Designing a minibinder against a DUF4907 domain-containing protein from Filimonas

The starting design is a 73-residue minibinder that lays a strand and a helix against its target, a DUF4907 domain-containing protein from Filimonas.

Target: MLLAVVSCKEQKKKESPDDLLPIELKLVQLGEGQWGYDIYVDHKMYIKQDRIPAVSGLHAFVSKEEAEKTGKLVVEKIKKGQVPALSKAEIQQLNITIK

Starting design: GAEELEIERDDDGYVIRVRRSPDGLYALHAIRAGDRVVVISIRAPLDDDDPSSRRIRRLFRRHLRRALELARQ

Backbone model:
Amino acid sequence: MLLAVVSCKEQKKKESPDDLLPIELKLVQLGEGQWGYDIYVDHKMYIKQDRIPAVSGLHAFVSKEEAEKTGKLVVEKIKKGQVPALSKAEIQQLNITIK
Amino acid sequence: GAEELEIERDDDGYVIRVRRSPDGLYALHAIRAGDRVVVISIRAPLDDDDPSSRRIRRLFRRHLRRALELARQ
Repeated sequence: MLLAVVSCKEQKKKESPDDLLPIELKLVQLGEGQWGYDIYVDHKMYIKQDRIPAVSGLHAFVSKEEAEKTGKLVVEKIKKGQVPALSKAEIQQLNITIK
Repeated sequence: GAEELEIERDDDGYVIRVRRSPDGLYALHAIRAGDRVVVISIRAPLDDDDPSSRRIRRLFRRHLRRALELARQ
């Protein structure tokens, strides 16, 4: 009887959103040489990133590939339950072009 | 009705912005924590009652709480 209550709570934790949420990364062309990304969680828009995060000024990603590698890192943070934000150091480590 | 909820700023230069509108958009910015720069833009639906929307709102609240914790460090 007590086991049934504990089992319900364990089931919910084992089915936590971190393990079951589909997360989708969509690359978006904003203009010539200007890229961003959208992240959907559970098929709903969650993040719309039109500029390179954590740098001074309003700079779009210059290529689909740079937007993609940046967006993938944010997706991994969501999966790990971390704040989906990138530091300046993380942007620098990704070798993102700032123009 | 639509409303912009809160802009919270402290002396360390944090800008935390949460917007609520009838179309269910939140936007969250966390700009600085100590010597780091952190920028988030999150949009999440507010007004749907389906399980997916409730899950998204819970995720957003968790991210908001953690961003506020970063702002206070």

On the binder's strand, R43 makes a backbone hydrogen bond with target Y46, while V38, I40 and I42 together cover target Y46, I47, P84 and A85. On its helix, I56, L59 and H63 surround target Y46, and S52 and R55 engage target D42.

All structures and outcomes here are computer predictions, untested by experiment. Each round mutates the binder and compares it with the baseline, the best design so far.

Problem: Do I to W at position 42, R to V at 43 and R to A at 58 improve complementarity with the target?

Solution: No, predicted binding worsens. W42 keeps target I47 and P84 but loses Y46, perhaps because its ring fits poorly. V43 preserves the backbone bond, and A58 gives up only a glancing touch on target P17. No single mutation can be blamed, and none is kept.

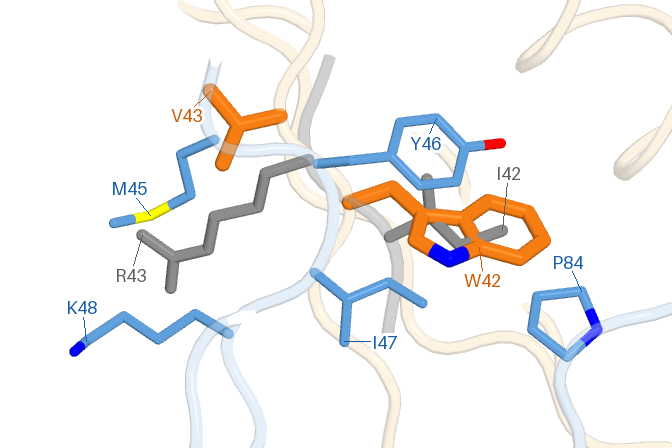
I to W at 42 and R to V at 43 near target Y46, I47 and P84, with old side chains gray, new ones orange and target residues blue. The close-ups each come from a single predicted structure, whose polar contacts are dashed; the text goes by what most predictions agree on, which may be fewer bonds.

Problem: Does S to T at position 52 cost us any binding?

Solution: Yes, predicted binding drops, so serine stays. Threonine still hydrogen-bonds to the side chain of target D42 but loses serine's bond to its backbone. The extra methyl group may keep the hydroxyl from serving both.

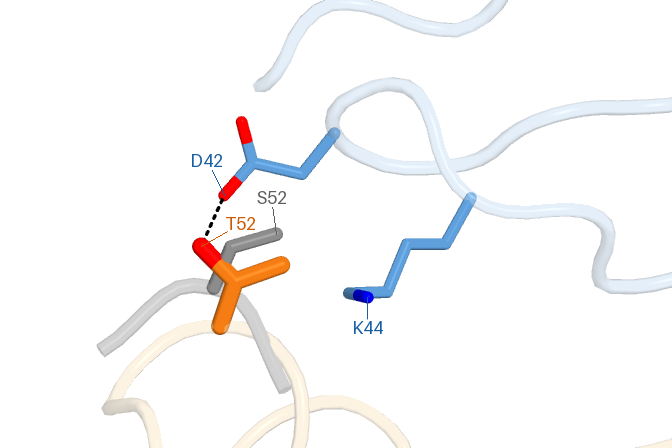
S to T at 52 beside target D42 and K44.

Problem: After V to E at position 39 and I to V at 56, how well does this binder bind?

Solution: Probably better than before, and both enter the baseline. Where V39 only grazed target P53, E39 forms a salt bridge with target R51 and hydrogen bonds to the backbones of A54 and L86. The smaller V56 retains target V41, K44 and Y46, and binder P45 and D50 now reach K44. Either mutation could be responsible.

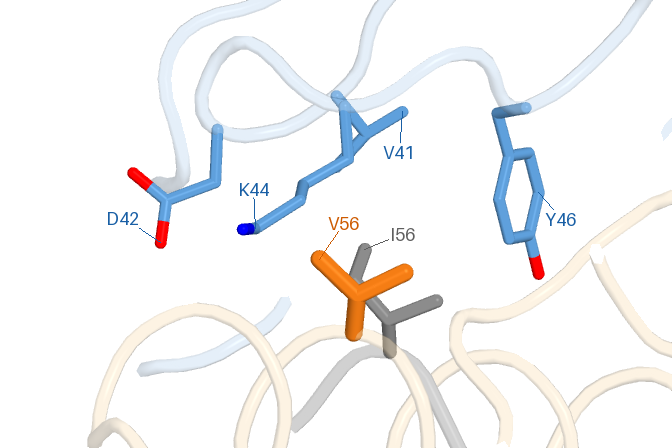
I to V at 56 among target V41, K44 and Y46.

Problem: Do A to L at position 27, F to Y at 60 and A to L at 67 help or hurt?

Solution: Neither, by prediction, and the baseline stands. Position 27 makes no lasting target contact, and Y60 keeps the backbone-mediated bond to target Y46. L67 rests more fully on target V83, but losses elsewhere, including binder D50's salt bridge to K44, may offset that.

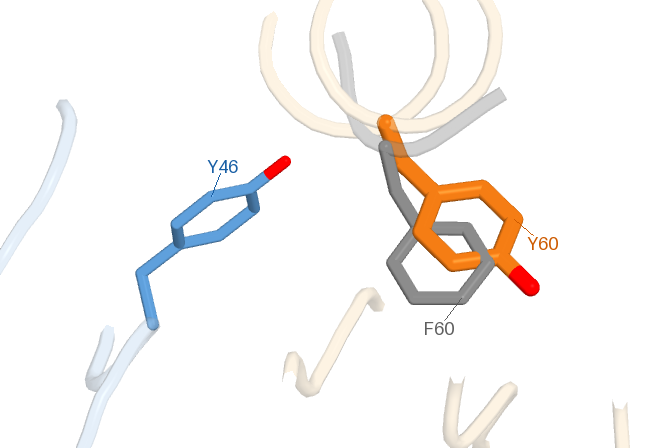
F to Y at 60 beside target Y46.

Problem: How would you characterise the outcome of R to M at position 43?

Solution: Predicted binding is essentially unchanged, so R43 stays. Methionine trades packing on target K48 for M45 and keeps the backbone bond to Y46. Arginine's charge appears dispensable on this strand.

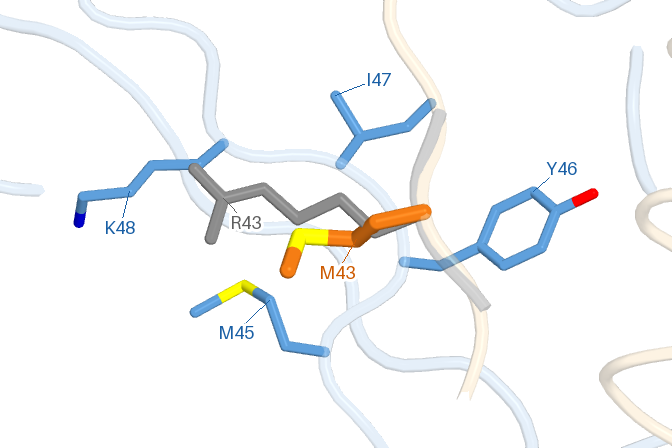
R to M at 43 near target M45, Y46 and K48.

Problem: Does D to A at position 35 improve complementarity?

Solution: No, modelled binding stays about level, and the mutation is dropped. Neither residue at this loop position holds on to the target.

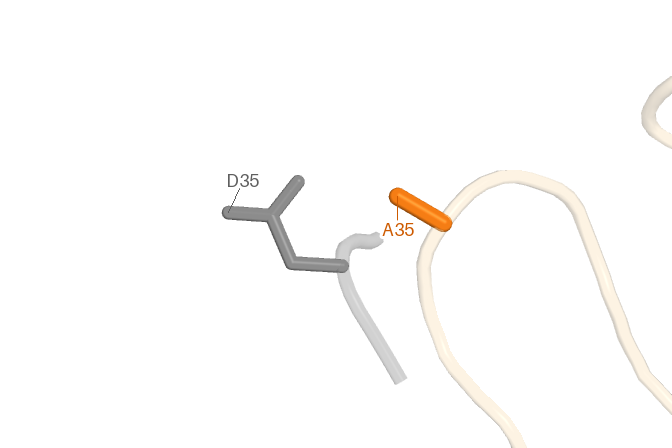
D to A at 35, with the old binder laid onto the new pose and no target residue close enough to draw.

Problem: Do G to R at position 24, R to M at 43 and R to K at 66 cost us any binding?

Solution: No, the design gains predicted binding and becomes the baseline. R24 newly brushes target M45, which M43 also lies against. K66 keeps arginine's contact with target V83 and adds a hydrogen bond to the G81 backbone. Since M43 alone was neutral, the gain probably involves the other mutations or their combination with it.

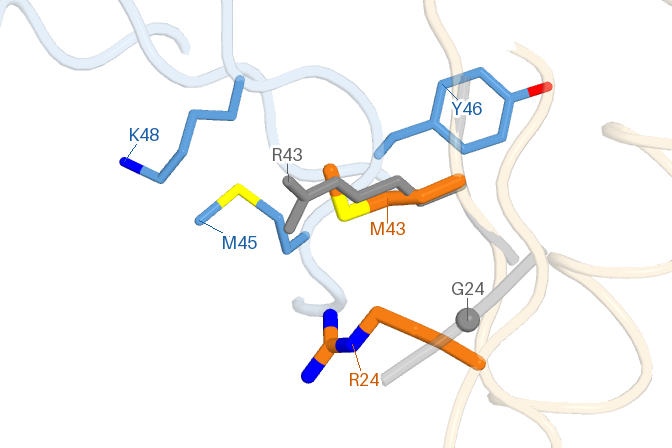
R to M at 43 and G to R at 24 near target M45, Y46 and K48.

Problem: After M to Y at position 43 and S to V at 52, how well does this binder bind?

Solution: Probably far less well than before, so both are discarded. Y43 loses the backbone bond to target Y46 and only skims M45 and K48. V52, lacking a hydroxyl, presses against target D42 without hydrogen-bonding to it. Strand and helix each lose a polar anchor, and either loss could matter.

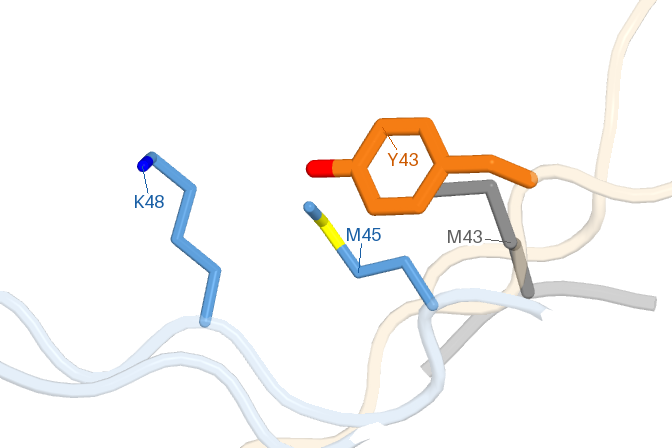
M to Y at 43 near target M45 and K48, with the old binder laid onto the new pose.

Problem: Do I to F at position 42, P to Y at 45 and D to W at 50 help or hurt?

Solution: They hurt predicted binding severely and are set aside. Large rings replace I42, which sat on target Y46 and I47, and P45 and D50, which held target K44. Crowding and the lost negative charge are plausible causes, but the pose is too uncertain to read new contacts.

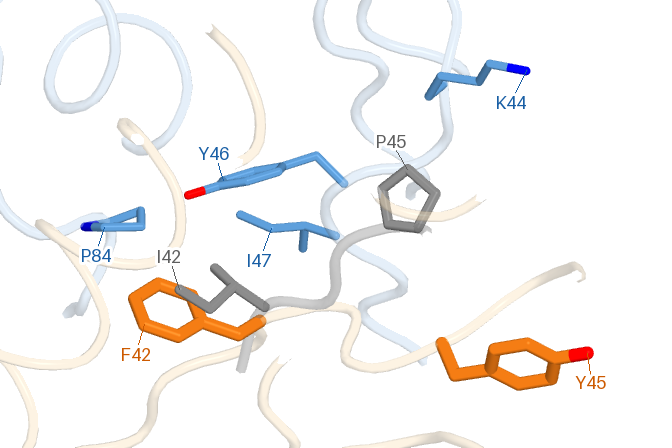
I to F at 42 and P to Y at 45 with target K44, Y46, I47 and P84.

Problem: How would you characterise the outcome of S to A at position 53?

Solution: Computed binding is about the same, and S53 remains. Both small residues merely graze target K44, so this hydroxyl seems to add little.

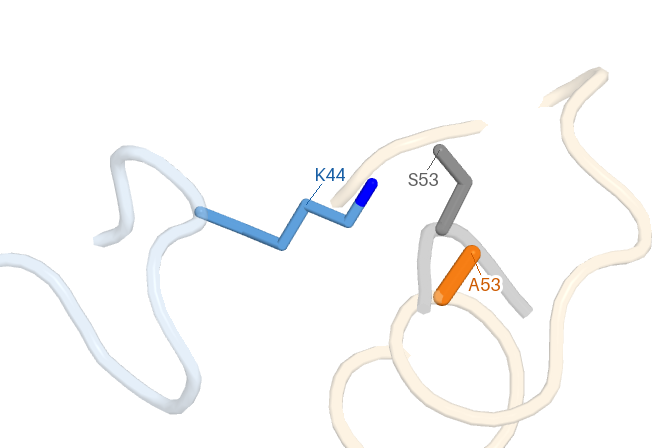
S to A at 53 beside target K44.

Problem: Does I to M at position 40 improve complementarity?

Solution: Yes, predicted binding improves, and M40 joins the baseline. Isoleucine rested on target A85, whereas the longer, flexible methionine spreads across V83, P84 and A85. Binder V37 also gains packing on target A54 and K88 and a backbone bond with K88, suggesting a better-seated strand.

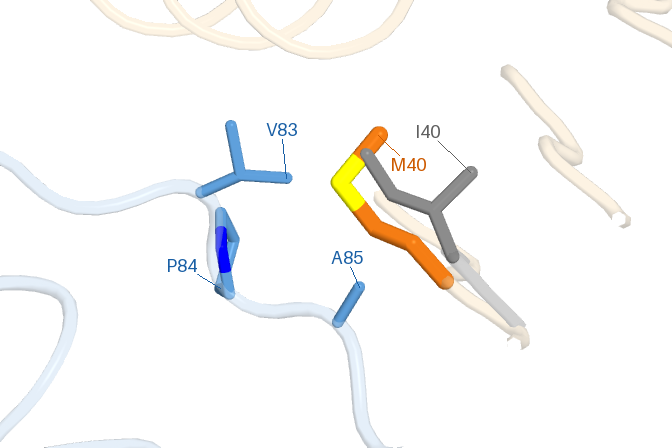
I to M at 40 against target V83, P84 and A85.

Problem: Does I to E at position 42 cost us any binding?

Solution: Yes, much predicted binding is lost, so I42 stays. Glutamate hardly reaches target Y46 and I47, where isoleucine packed, and binder V37 and V38 lose contacts further along the strand. This hydrophobic patch probably suits a charged side chain poorly.

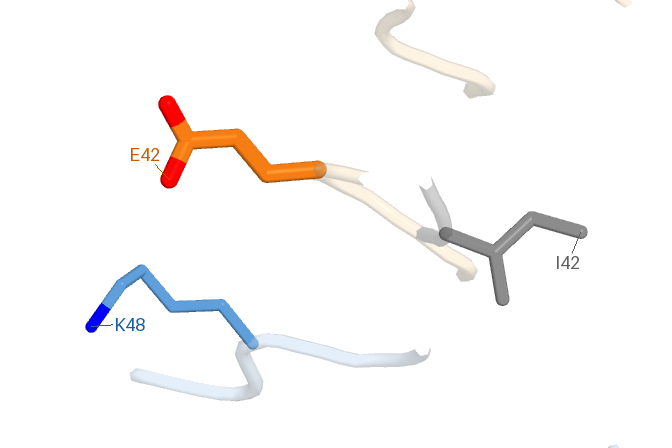
E replacing I at 42 near target K48, with the old binder laid onto the new pose.

Problem: After M to T at position 40 and V to L at 56, how well does this binder bind?

Solution: Probably less well than before, and neither is kept. The shorter T40 hydrogen-bonds to the backbone of target P84 but packs only against A85. L56 meets the same target residues as valine. Reduced hydrophobic cover at 40 is a plausible cause, though the two effects cannot be separated.

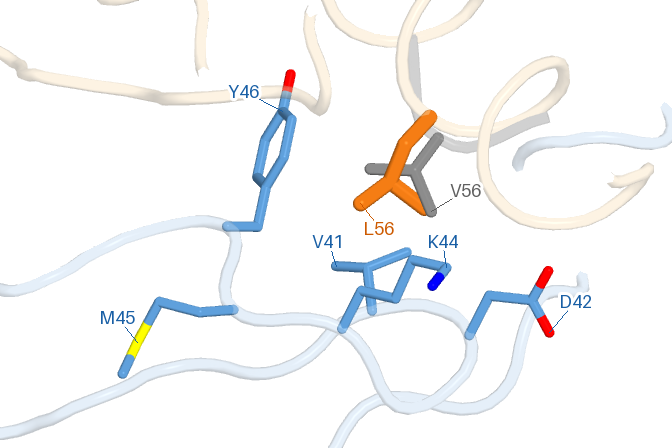
V to L at 56 among target V41, K44 and Y46.

Problem: Does H to F at position 29 help or hurt?

Solution: It helps predicted binding, and F29 enters the baseline. Neither residue at this strand position keeps contact with the target, so the contacts do not explain the gain.

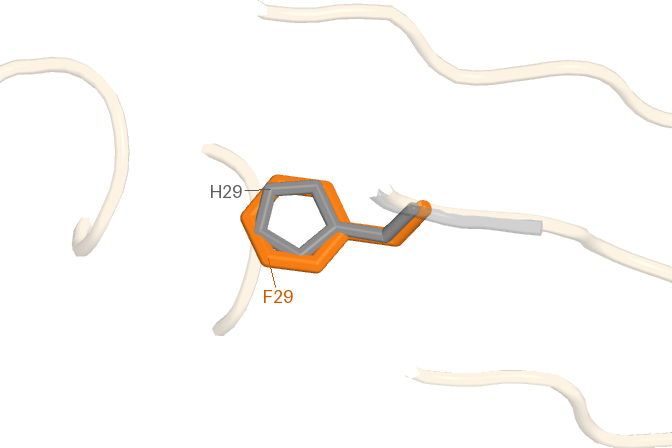
H to F at 29, with no target residue close enough to draw.

Problem: How would you characterise the outcome of M to W at position 40 and M to Q at 43?

Solution: Predicted binding is impaired, and both methionines stay. Q43 preserves the contacts with target M45 and Y46. W40 loses target P84, and binder V37 lets go of target A54 and K88. The bulky ring may unseat that end of the strand, although it is not tested alone.

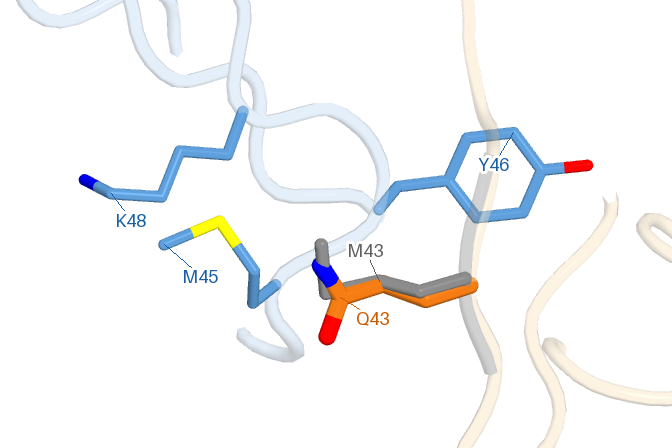
M to Q at 43 near target M45, Y46 and K48.

Problem: Does S to N at position 53 improve complementarity?

Solution: No, predicted binding worsens sharply, and serine is retained. Asparagine hydrogen-bonds to target K44 and packs against it, but neighbouring binder S52 abandons target D42 for K44, and binder V56 loses K44. The larger residue seems to buy its new bond by disrupting a more valuable arrangement.

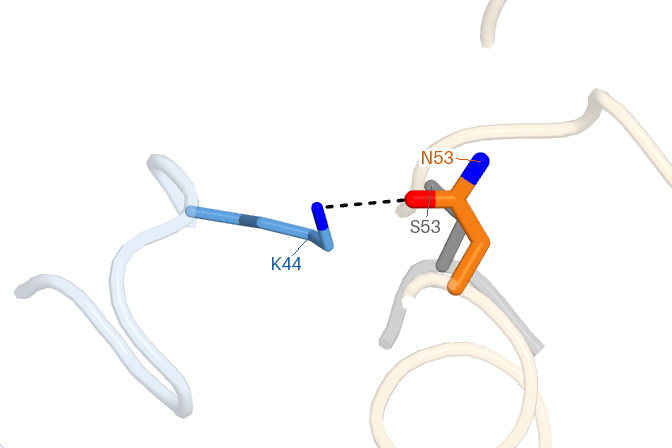
S to N at 53 beside target K44.

The best design overall carries R24, F29, E39, M40, M43, V56 and K66, and is predicted to bind far better than the start, with a confidently modelled interface.

Final design: GAEELEIERDDDGYVIRVRRSPDRLYALFAIRAGDRVVEMSIMAPLDDDDPSSRRVRRLFRRHLRKALELARQ

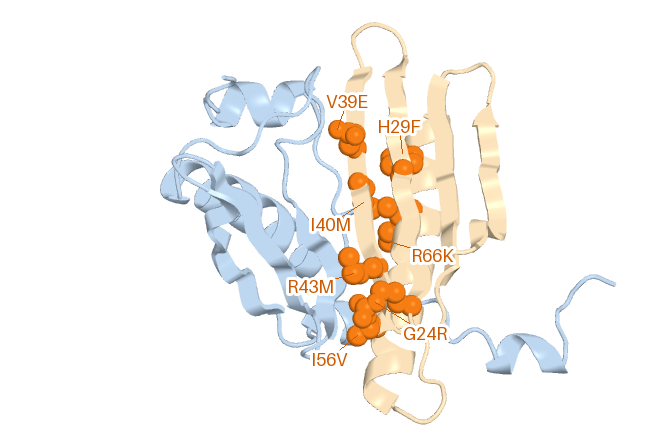
The final complex, with the target pale blue, the binder pale orange and the side chains that differ from the start as orange spheres.

The predictions favor a binder strand whose backbone pairs with target Y46, L86 and K88, through positions 43, 39 and 37. They favor flexible methionine at 40 over target P84 and A85, and isoleucine at 42 on target Y46 and I47. Position 43 accepts arginine or methionine, and the improved designs have glutamate at 39. On the helix, they favor serine at 52 for target D42 and a small residue at 53, with V56, L59 and H63 around target Y46 and the nearby loop's D50 facing target K44.

They disfavor a charge at 42, branching at 52 and asparagine at 53. Large rings at 40, 42, 43, 45 and 50 also appear only in designs predicted to be worse, though always alongside other mutations.